# Designing a minibinder for a bacterial DUF2225 protein

A histidine sits almost at the very start of the target's chain, offering a ring that can both form hydrogen bonds and rest against other side chains. Nearby runs a strand rich in valine and isoleucine. This is our site on a bacterial DUF2225 domain-containing protein, and the binder is a 73-residue miniprotein.

Target sequence: MHLADIAVKCPSCGVKFNSRQLVVTIDTGRRNSELRQDFEGRAEQYEPYTVCTCPSCGRADWTARFEPTQEVVTLQQPNSTPHLQFRAAALAAERSGRDFYNVGLLYLHAAWCADDNRAYPQAREYRRLSADSFKKSLFDVSCPVDQRMEIEYLVGELLRRSGDFEASKMHFRQAIPRLSAKYAYMARKLMRLAEASSLESIRFENEGN

Starting binder: MLRLYQEEKGIKDPELFEKFVDRLAEAELKYKRGKISLKEAYKEMAKVIKEMKEAGFEGIASDESLEKWMKSQ

Computed backbone of the complex, before any changes:
Amino acid sequence: MHLADIAVKCPSCGVKFNSRQLVVTIDTGRRNSELRQDFEGRAEQYEPYTVCTCPSCGRADWTARFEPTQEVVTLQQPNSTPHLQFRAAALAAERSGRDFYNVGLLYLHAAWCADDNRAYPQAREYRRLSADSFKKSLFDVSCPVDQRMEIEYLVGELLRRSGDFEASKMHFRQAIPRLSAKYAYMARKLMRLAEASSLESIRFENEGN
Amino acid sequence: MLRLYQEEKGIKDPELFEKFVDRLAEAELKYKRGKISLKEAYKEMAKVIKEMKEAGFEGIASDESLEKWMKSQ
Repeated sequence: MHLADIAVKCPSCGVKFNSRQLVVTIDTGRRNSELRQDFEGRAEQYEPYTVCTCPSCGRADWTARFEPTQEVVTLQQPNSTPHLQFRAAALAAERSGRDFYNVGLLYLHAAWCADDNRAYPQAREYRRLSADSFKKSLFDVSCPVDQRMEIEYLVGELLRRSGDFEASKMHFRQAIPRLSAKYAYMARKLMRLAEASSLESIRFENEGN
Repeated sequence: MLRLYQEEKGIKDPELFEKFVDRLAEAELKYKRGKISLKEAYKEMAKVIKEMKEAGFEGIASDESLEKWMKSQ
């Protein structure tokens, strides 16, 4: 993982400041059941660098929403808790429009960052909020067509990891006929974990290929 | 950001690998800071990826990584 300070411009207020960004990252090709990259105990936490907060107006959003600038600046983005930045971005996205897919992604990243900080009660609530928003994205067409199968799978898993085991099983039961072999295999496995009231994170497996 | 794919077995010759990664990062940073064009950054990154493959990192560094990076710009 390779990080650098990059000067950016706030899309809301125009203030320019230094953002610490990912330049190069390494992908293991492995995923857990929430499709989070599995670093096999290396604990590389790059999600904190995918959210940015303006030090002037407090706008939190995906780092990619802040355009790079050539201006040399000394102002730095705040050293803010990553899961709180994602939560703030998700709340702002909800207020500014009906992009439920984007809101779902922001809460999903909030949940992962909360786990990394051992904020487990918050992580469960973020998963519930992510699942709710992703579910809405499937009905209001904000979810991209090529992402719908993955998101339908994720709703069931996020409900399980939030502790709503019955809603998870119900969702997977209805979703499986629309899932590919790999997602359907995982969904059946995760339904068994939900039946056992298990919050266990497991490896994503492709056995149903 | 540029994404490289690591094998589960780890990275052979990690000192040499990191030198290549530094060159890739420098090219991307020059582009993001407006010092070079997107075309110039792509050309430099493609050169480094070719050298990485010749040095035995073909399982990690690939033309696919660079093409995905280009599409995200």

The binder's strand, from L2 to Q6, pairs with the target's V23, T25 and D27 through backbone hydrogen bonds. Its first helix lies across the target's H2, A4, I6 and the side chains of that same strand.

All structures and outcomes here come from computation, not from measurement. Each design is made from the best one so far, called the reference, and compared with it. Mutations always refer to the binder.

## The paired strand and the neighboring helix

Q6->I seems to hurt predicted binding badly. In the reference, Q6 leans against the target's I26 and shares a backbone hydrogen bond with D27. Isoleucine could in principle do both, yet the mutant has no reliably modelled position on the target. The contacts do not explain why.

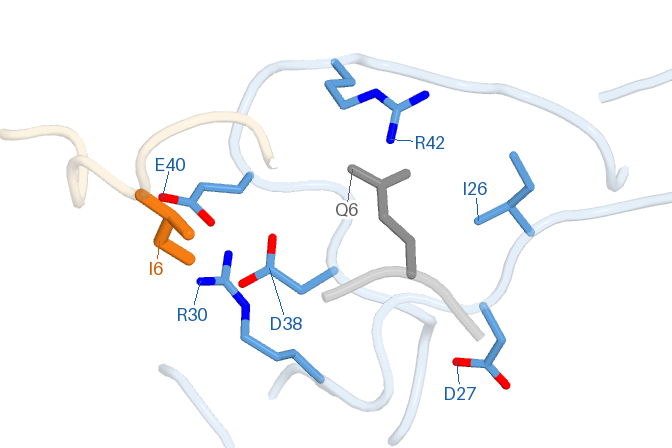
Q6->I overlaid on the reference pose near the target's I26 and D27, with the old side chain in gray, the new one in orange and target residues in blue. These views use one predicted model apiece and draw its polar contacts as dashes; only those that persist from model to model count as bonds in the text.

The predicted verdict on L2->E/D22->K is sharply reduced binding. The binder's L2 normally pairs with the backbone of the target's V23 and T25, while its D22 hydrogen-bonds to H2. With a charge added at one position and reversed at the other, the complex becomes uncertain. This design cannot separate the two effects.

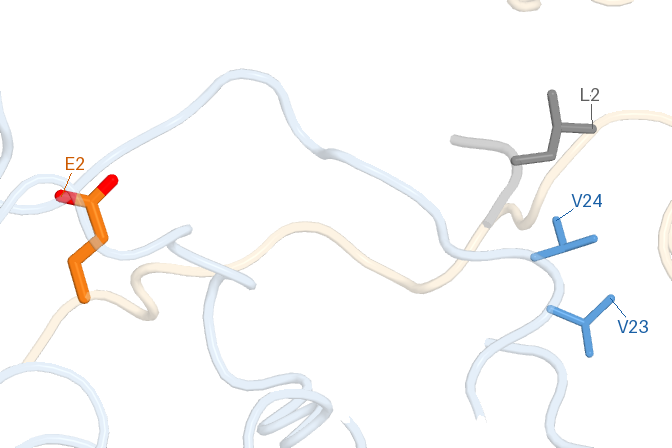
L2->E overlaid on the reference pose beside the target's V23 and V24.

Relative to the reference, D22->E makes the modelled interaction neither stronger nor weaker. The longer side chain rests against the target's H2 instead of hydrogen-bonding to it, and the binder's E18 picks up a hydrogen bond to that histidine. The exchange may roughly cancel out, and the reference stays.

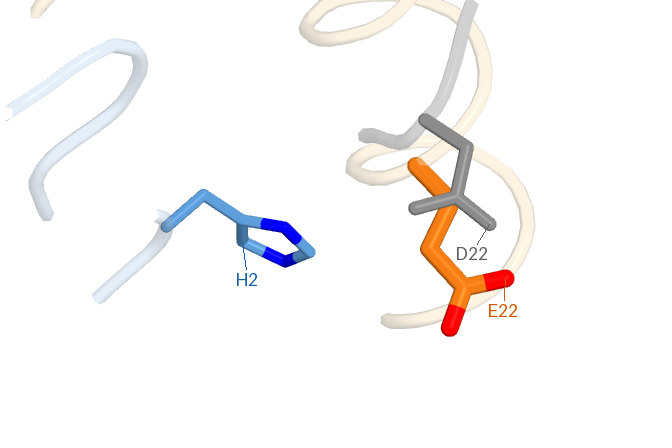
D22->E next to the target's H2.

L2->E alone looks very damaging to predicted binding. Again no dependable complex emerges, so this mutation is enough to account for the earlier double mutant, leaving the effect of D22->K unknown. Glutamate has the same backbone groups as leucine, but its charge is probably a poor match for the target's greasy V23 and V24.

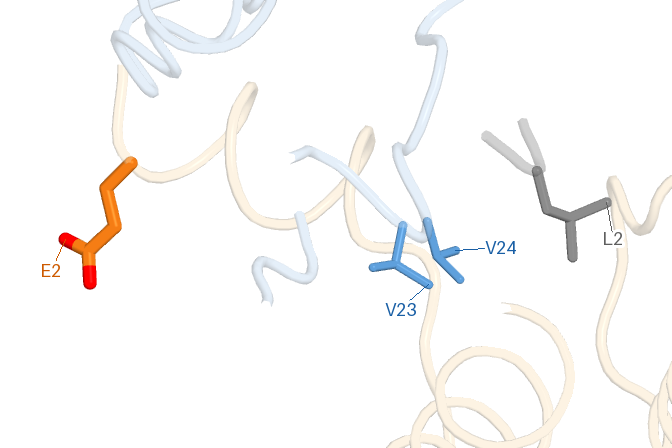
The single mutation L2->E overlaid on the reference pose, with the target's V23 and V24.

For D22->N, the computed verdict is essentially unchanged binding. Asparagine keeps the hydrogen bond to the target's H2, and the binder's E18 forms one too. Position 22 apparently does not need a negative charge. The starting design remains the reference.

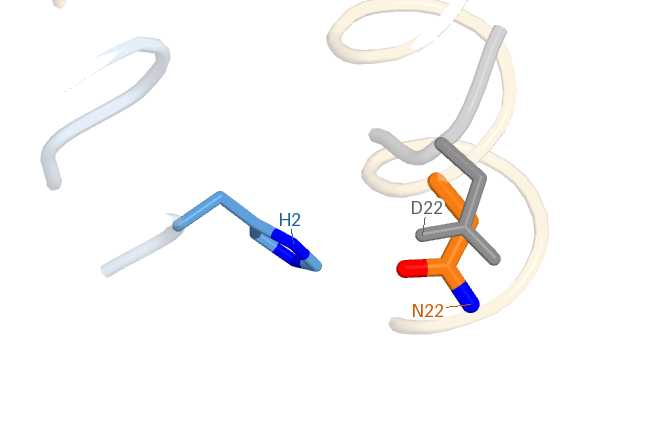
D22->N beside the target's H2.

## The histidine and the outskirts of the interface

K9->E makes the predicted interaction stronger than the reference's. Neither side chain holds a steady contact with the target from this binder loop. The target's R30 is in the neighborhood, so trading a positive charge for a negative one may help at a distance, though no direct contact confirms it. This design becomes the reference.

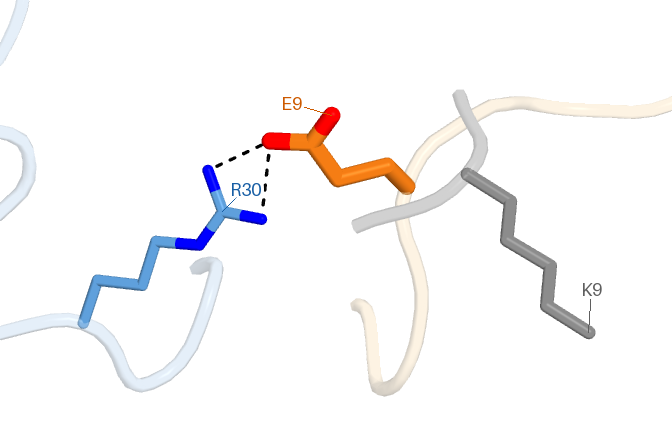
K9->E with the target's R30.

E18->N appears to hurt modelled binding, and is dropped. Neither residue touches the target consistently, so the contacts offer no explanation. One possibility lies within the binder, since asparagine is less comfortable in a helix than glutamate.

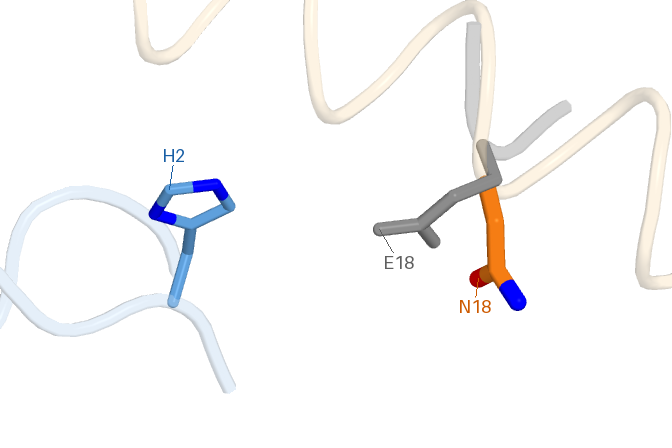
E18->N with the target's H2.

The predicted verdict on V21->T/D22->E is improved binding. V21 lay against the target's H2 and V24, whereas the similarly sized threonine hydrogen-bonds to H2. E22 gives up the aspartate's hydrogen bond and rests on the histidine, and the binder's Q6 loses touch with I26. D22->E was neutral earlier, which hints at the threonine or the combination, but V21->T is not tested alone. Both mutations are carried forward.

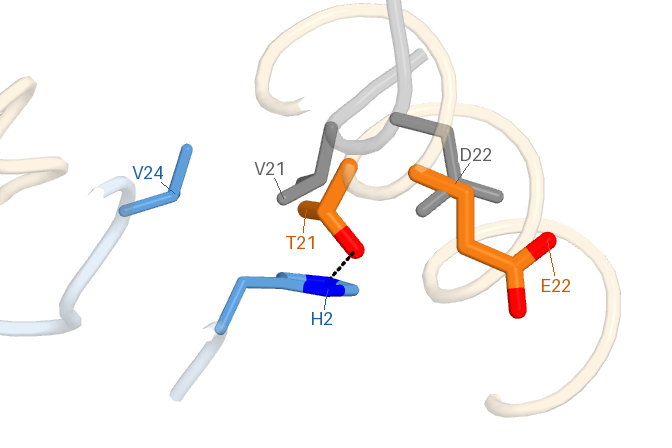
V21->T/D22->E with the target's H2 and V24.

Compared with this new reference, M45->Q strengthens the computed interaction. Position 45 lies in the binder's second helix and makes no steady target contact before or after. Elsewhere, the binder's R3 gains a hydrogen bond to Q37, its L4 settles against I26, and its E8 forms a salt bridge with R30, while M1 leaves V23. The effect is presumably indirect, perhaps a small shift in how the binder sits. Q45 joins the reference.

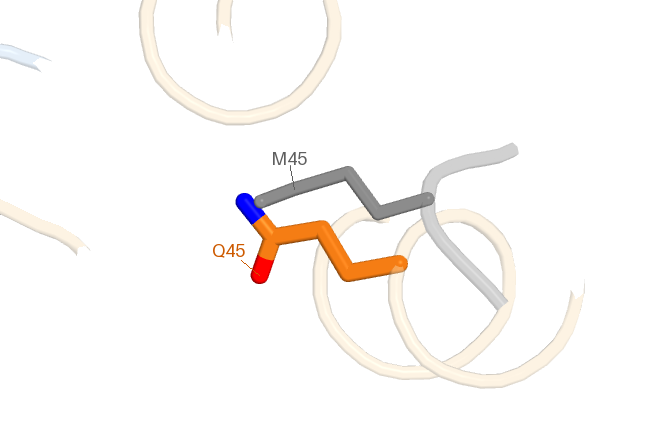
M45->Q, with no target residue close enough to be drawn.

E7->N seems to weaken predicted binding, and is not kept. Both side chains only graze the target's T28, but the salt bridge between the binder's E8 and the target's R30 disappears. Position 7 may matter by positioning its neighbor or by adding to the loop's negative charge.

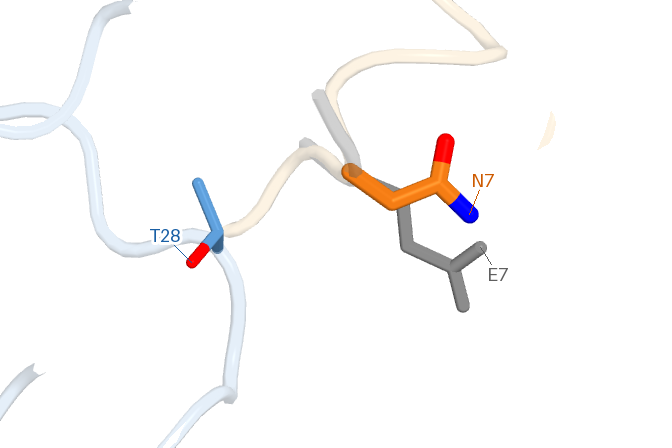
E7->N near the target's T28.

## The hydrophobic patch, the strand and its loop

The computed verdict on L29->F is greatly reduced binding. From the binder's first helix, L29 nestles against the target's A4 and V23. Phenylalanine is also hydrophobic, but the mutant cannot be placed with confidence. Its large, rigid ring probably fits poorly in a space that suits leucine.

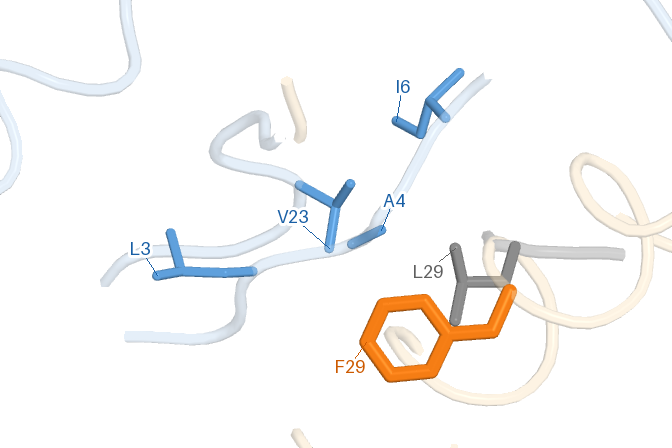
L29->F among the target's L3, A4, I6 and V23.

Q6->V leaves the predicted interaction about as strong as in the reference, which stays. Valine keeps the backbone hydrogen bond to the target's D27 and restores contact with I26, while the binder's E8 now touches T28. Those additions bring no clear gain. Valine and isoleucine both branch next to the backbone, so branching alone cannot explain the earlier Q6->I result. Size may matter, but so may the different reference.

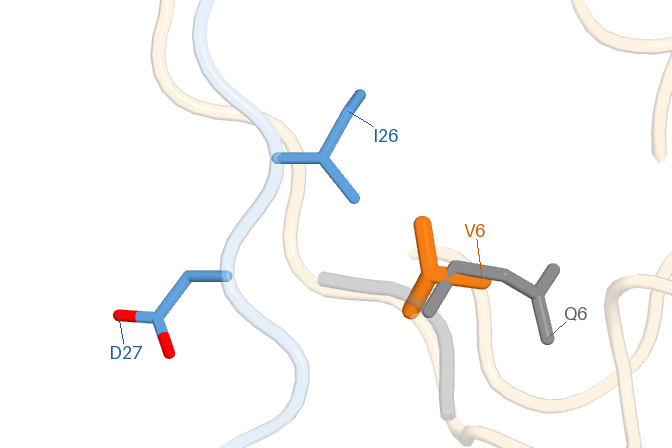
Q6->V with the target's I26 and D27.

E8->Y seems to do serious harm to modelled binding. Tyrosine cannot replace the salt bridge to the target's R30 and finds no stable contact of its own. Along the strand, the binder's M1 loses T25, R3 loses Q37 and L4 loses I26. A new hydrogen bond from the binder's K32 to the target's Q21 does not make up for this. The charge pair may help hold the whole strand in place.

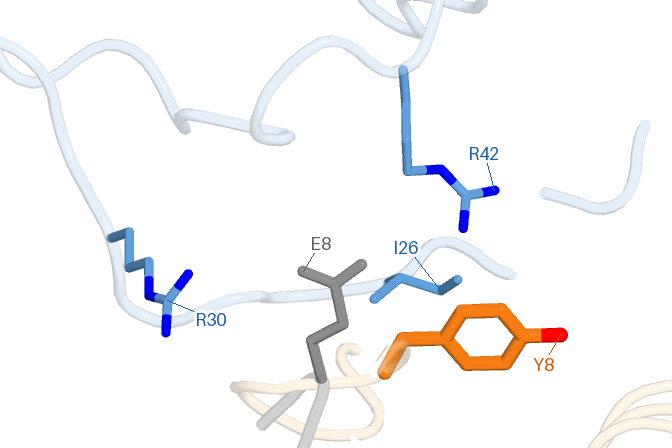
E8->Y with the target's I26, R30 and R42.

For L2->W/E7->M, the predicted verdict is much weaker binding. In the reference, L2 pairs with the target's V23 and T25 and also presses against V24, while E7 just brushes T28. The mutant has no trustworthy bound arrangement. Tryptophan may be too bulky and methionine removes a loop charge, but neither can be singled out.

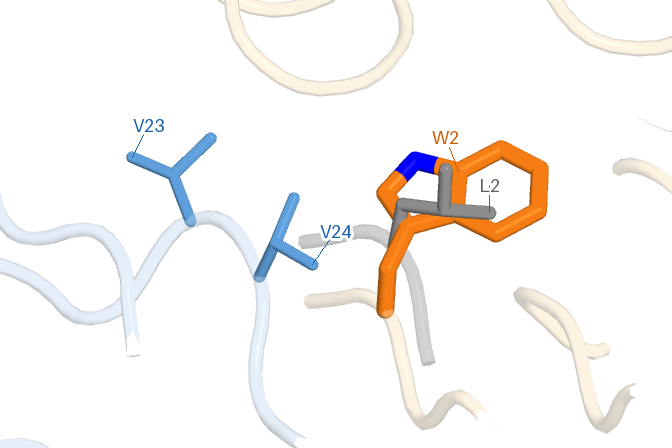
L2->W beside the target's V23 and V24.

Against the reference, R3->Y makes the computed interaction far weaker. Arginine lies along the target's D27, forms a salt bridge with it and hydrogen-bonds to Q37. Tyrosine has neither the positive charge nor the flexibility, which plausibly explains why the binder's placement becomes doubtful.

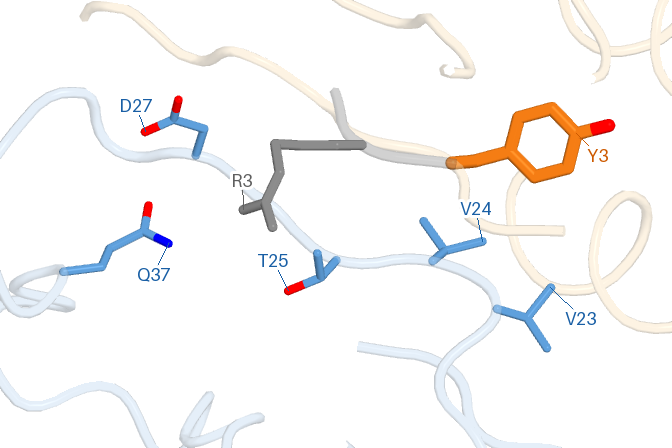
R3->Y with the target's V23, V24, T25, D27 and Q37.

## The helix face and the binder's N-terminus

L29->D looks highly unfavorable for predicted binding, and yields no convincing complex. Aspartate would put a short, charged side chain against the target's nonpolar A4 and V23. Together with the phenylalanine result, this suggests that the spot demands both hydrophobicity and the proper shape.

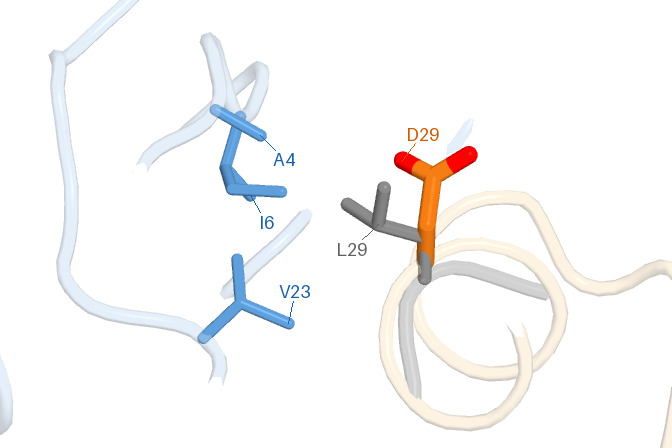
L29->D overlaid on the reference pose near the target's A4, I6 and V23.

The modelled verdict on M1->T is a steep drop in binding. Though first in the chain, M1 rests against the target's L22 and T25. Threonine is shorter and more polar, so it may be unable to cover that surface, and the predicted docking becomes unreliable.

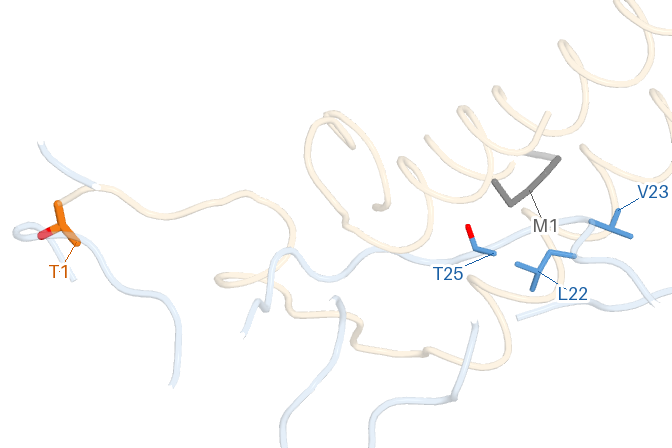
M1->T overlaid on the reference pose with the target's L22, V23 and T25.

Relative to the reference, R33->S makes the predicted interaction much weaker. R33 reaches from the binder's helix to hydrogen-bond with the backbone of the target's D5. Serine is probably too short to span that gap, and the mutant settles into no clear position on the target.

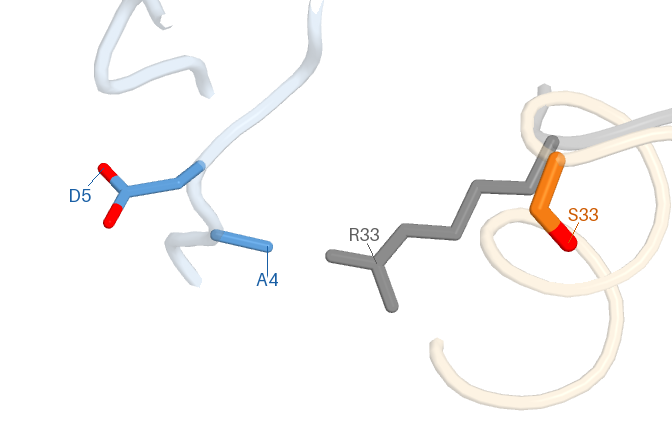
R33->S overlaid on the reference pose near the target's A4 and D5.

## What this target wants

The best design overall carries K9->E/V21->T/D22->E/M45->Q. Its interface is confidently modelled, and its predicted binding is far better than that of the starting binder.

Best design: MLRLYQEEEGIKDPELFEKFTERLAEAELKYKRGKISLKEAYKEQAKVIKEMKEAGFEGIASDESLEKWMKSQ

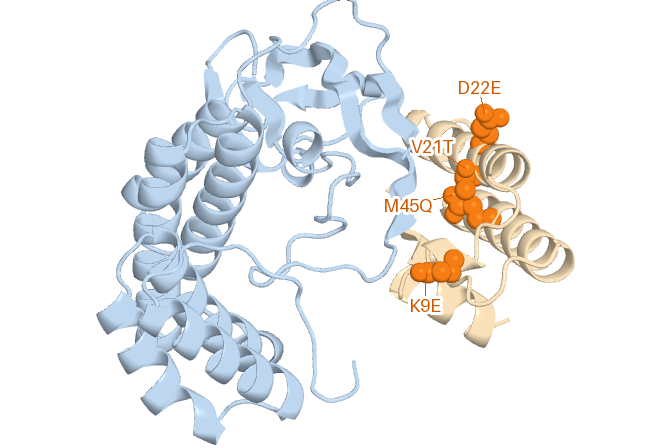
The whole final complex, with the target in pale blue, the binder in pale orange and the side chains that differ from the start as orange spheres.

The predictions favor a binder strand paired with the target's V23, T25 and D27, with side chains matched to each stretch. That means a long, nonpolar M1 against the target's L22 and T25, leucines at positions 2 and 4 against V24 and I26, and a positive R3 for D27 and Q37. In the following loop, they favor glutamates at positions 7 to 9, with E8 pairing with the target's R30.

On the helix, they favor leucine at position 29 against the target's A4 and V23, and a long R33 that reaches the backbone of D5. Around the target's H2, the binder's T21 and E22 work well together, although position 22 also tolerates aspartate or asparagine in the starting background. Away from direct contact, E18 and Q45 are preferred for reasons that remain unclear.

The computed results argue against acidic residues at binder positions 2 and 29, aromatic rings at 3, 8 and 29, short polar replacements at 1 and 33, and asparagine at 7 or 18. Position 6 calls for care, since valine is tolerated in one background and isoleucine is strongly disfavored in another.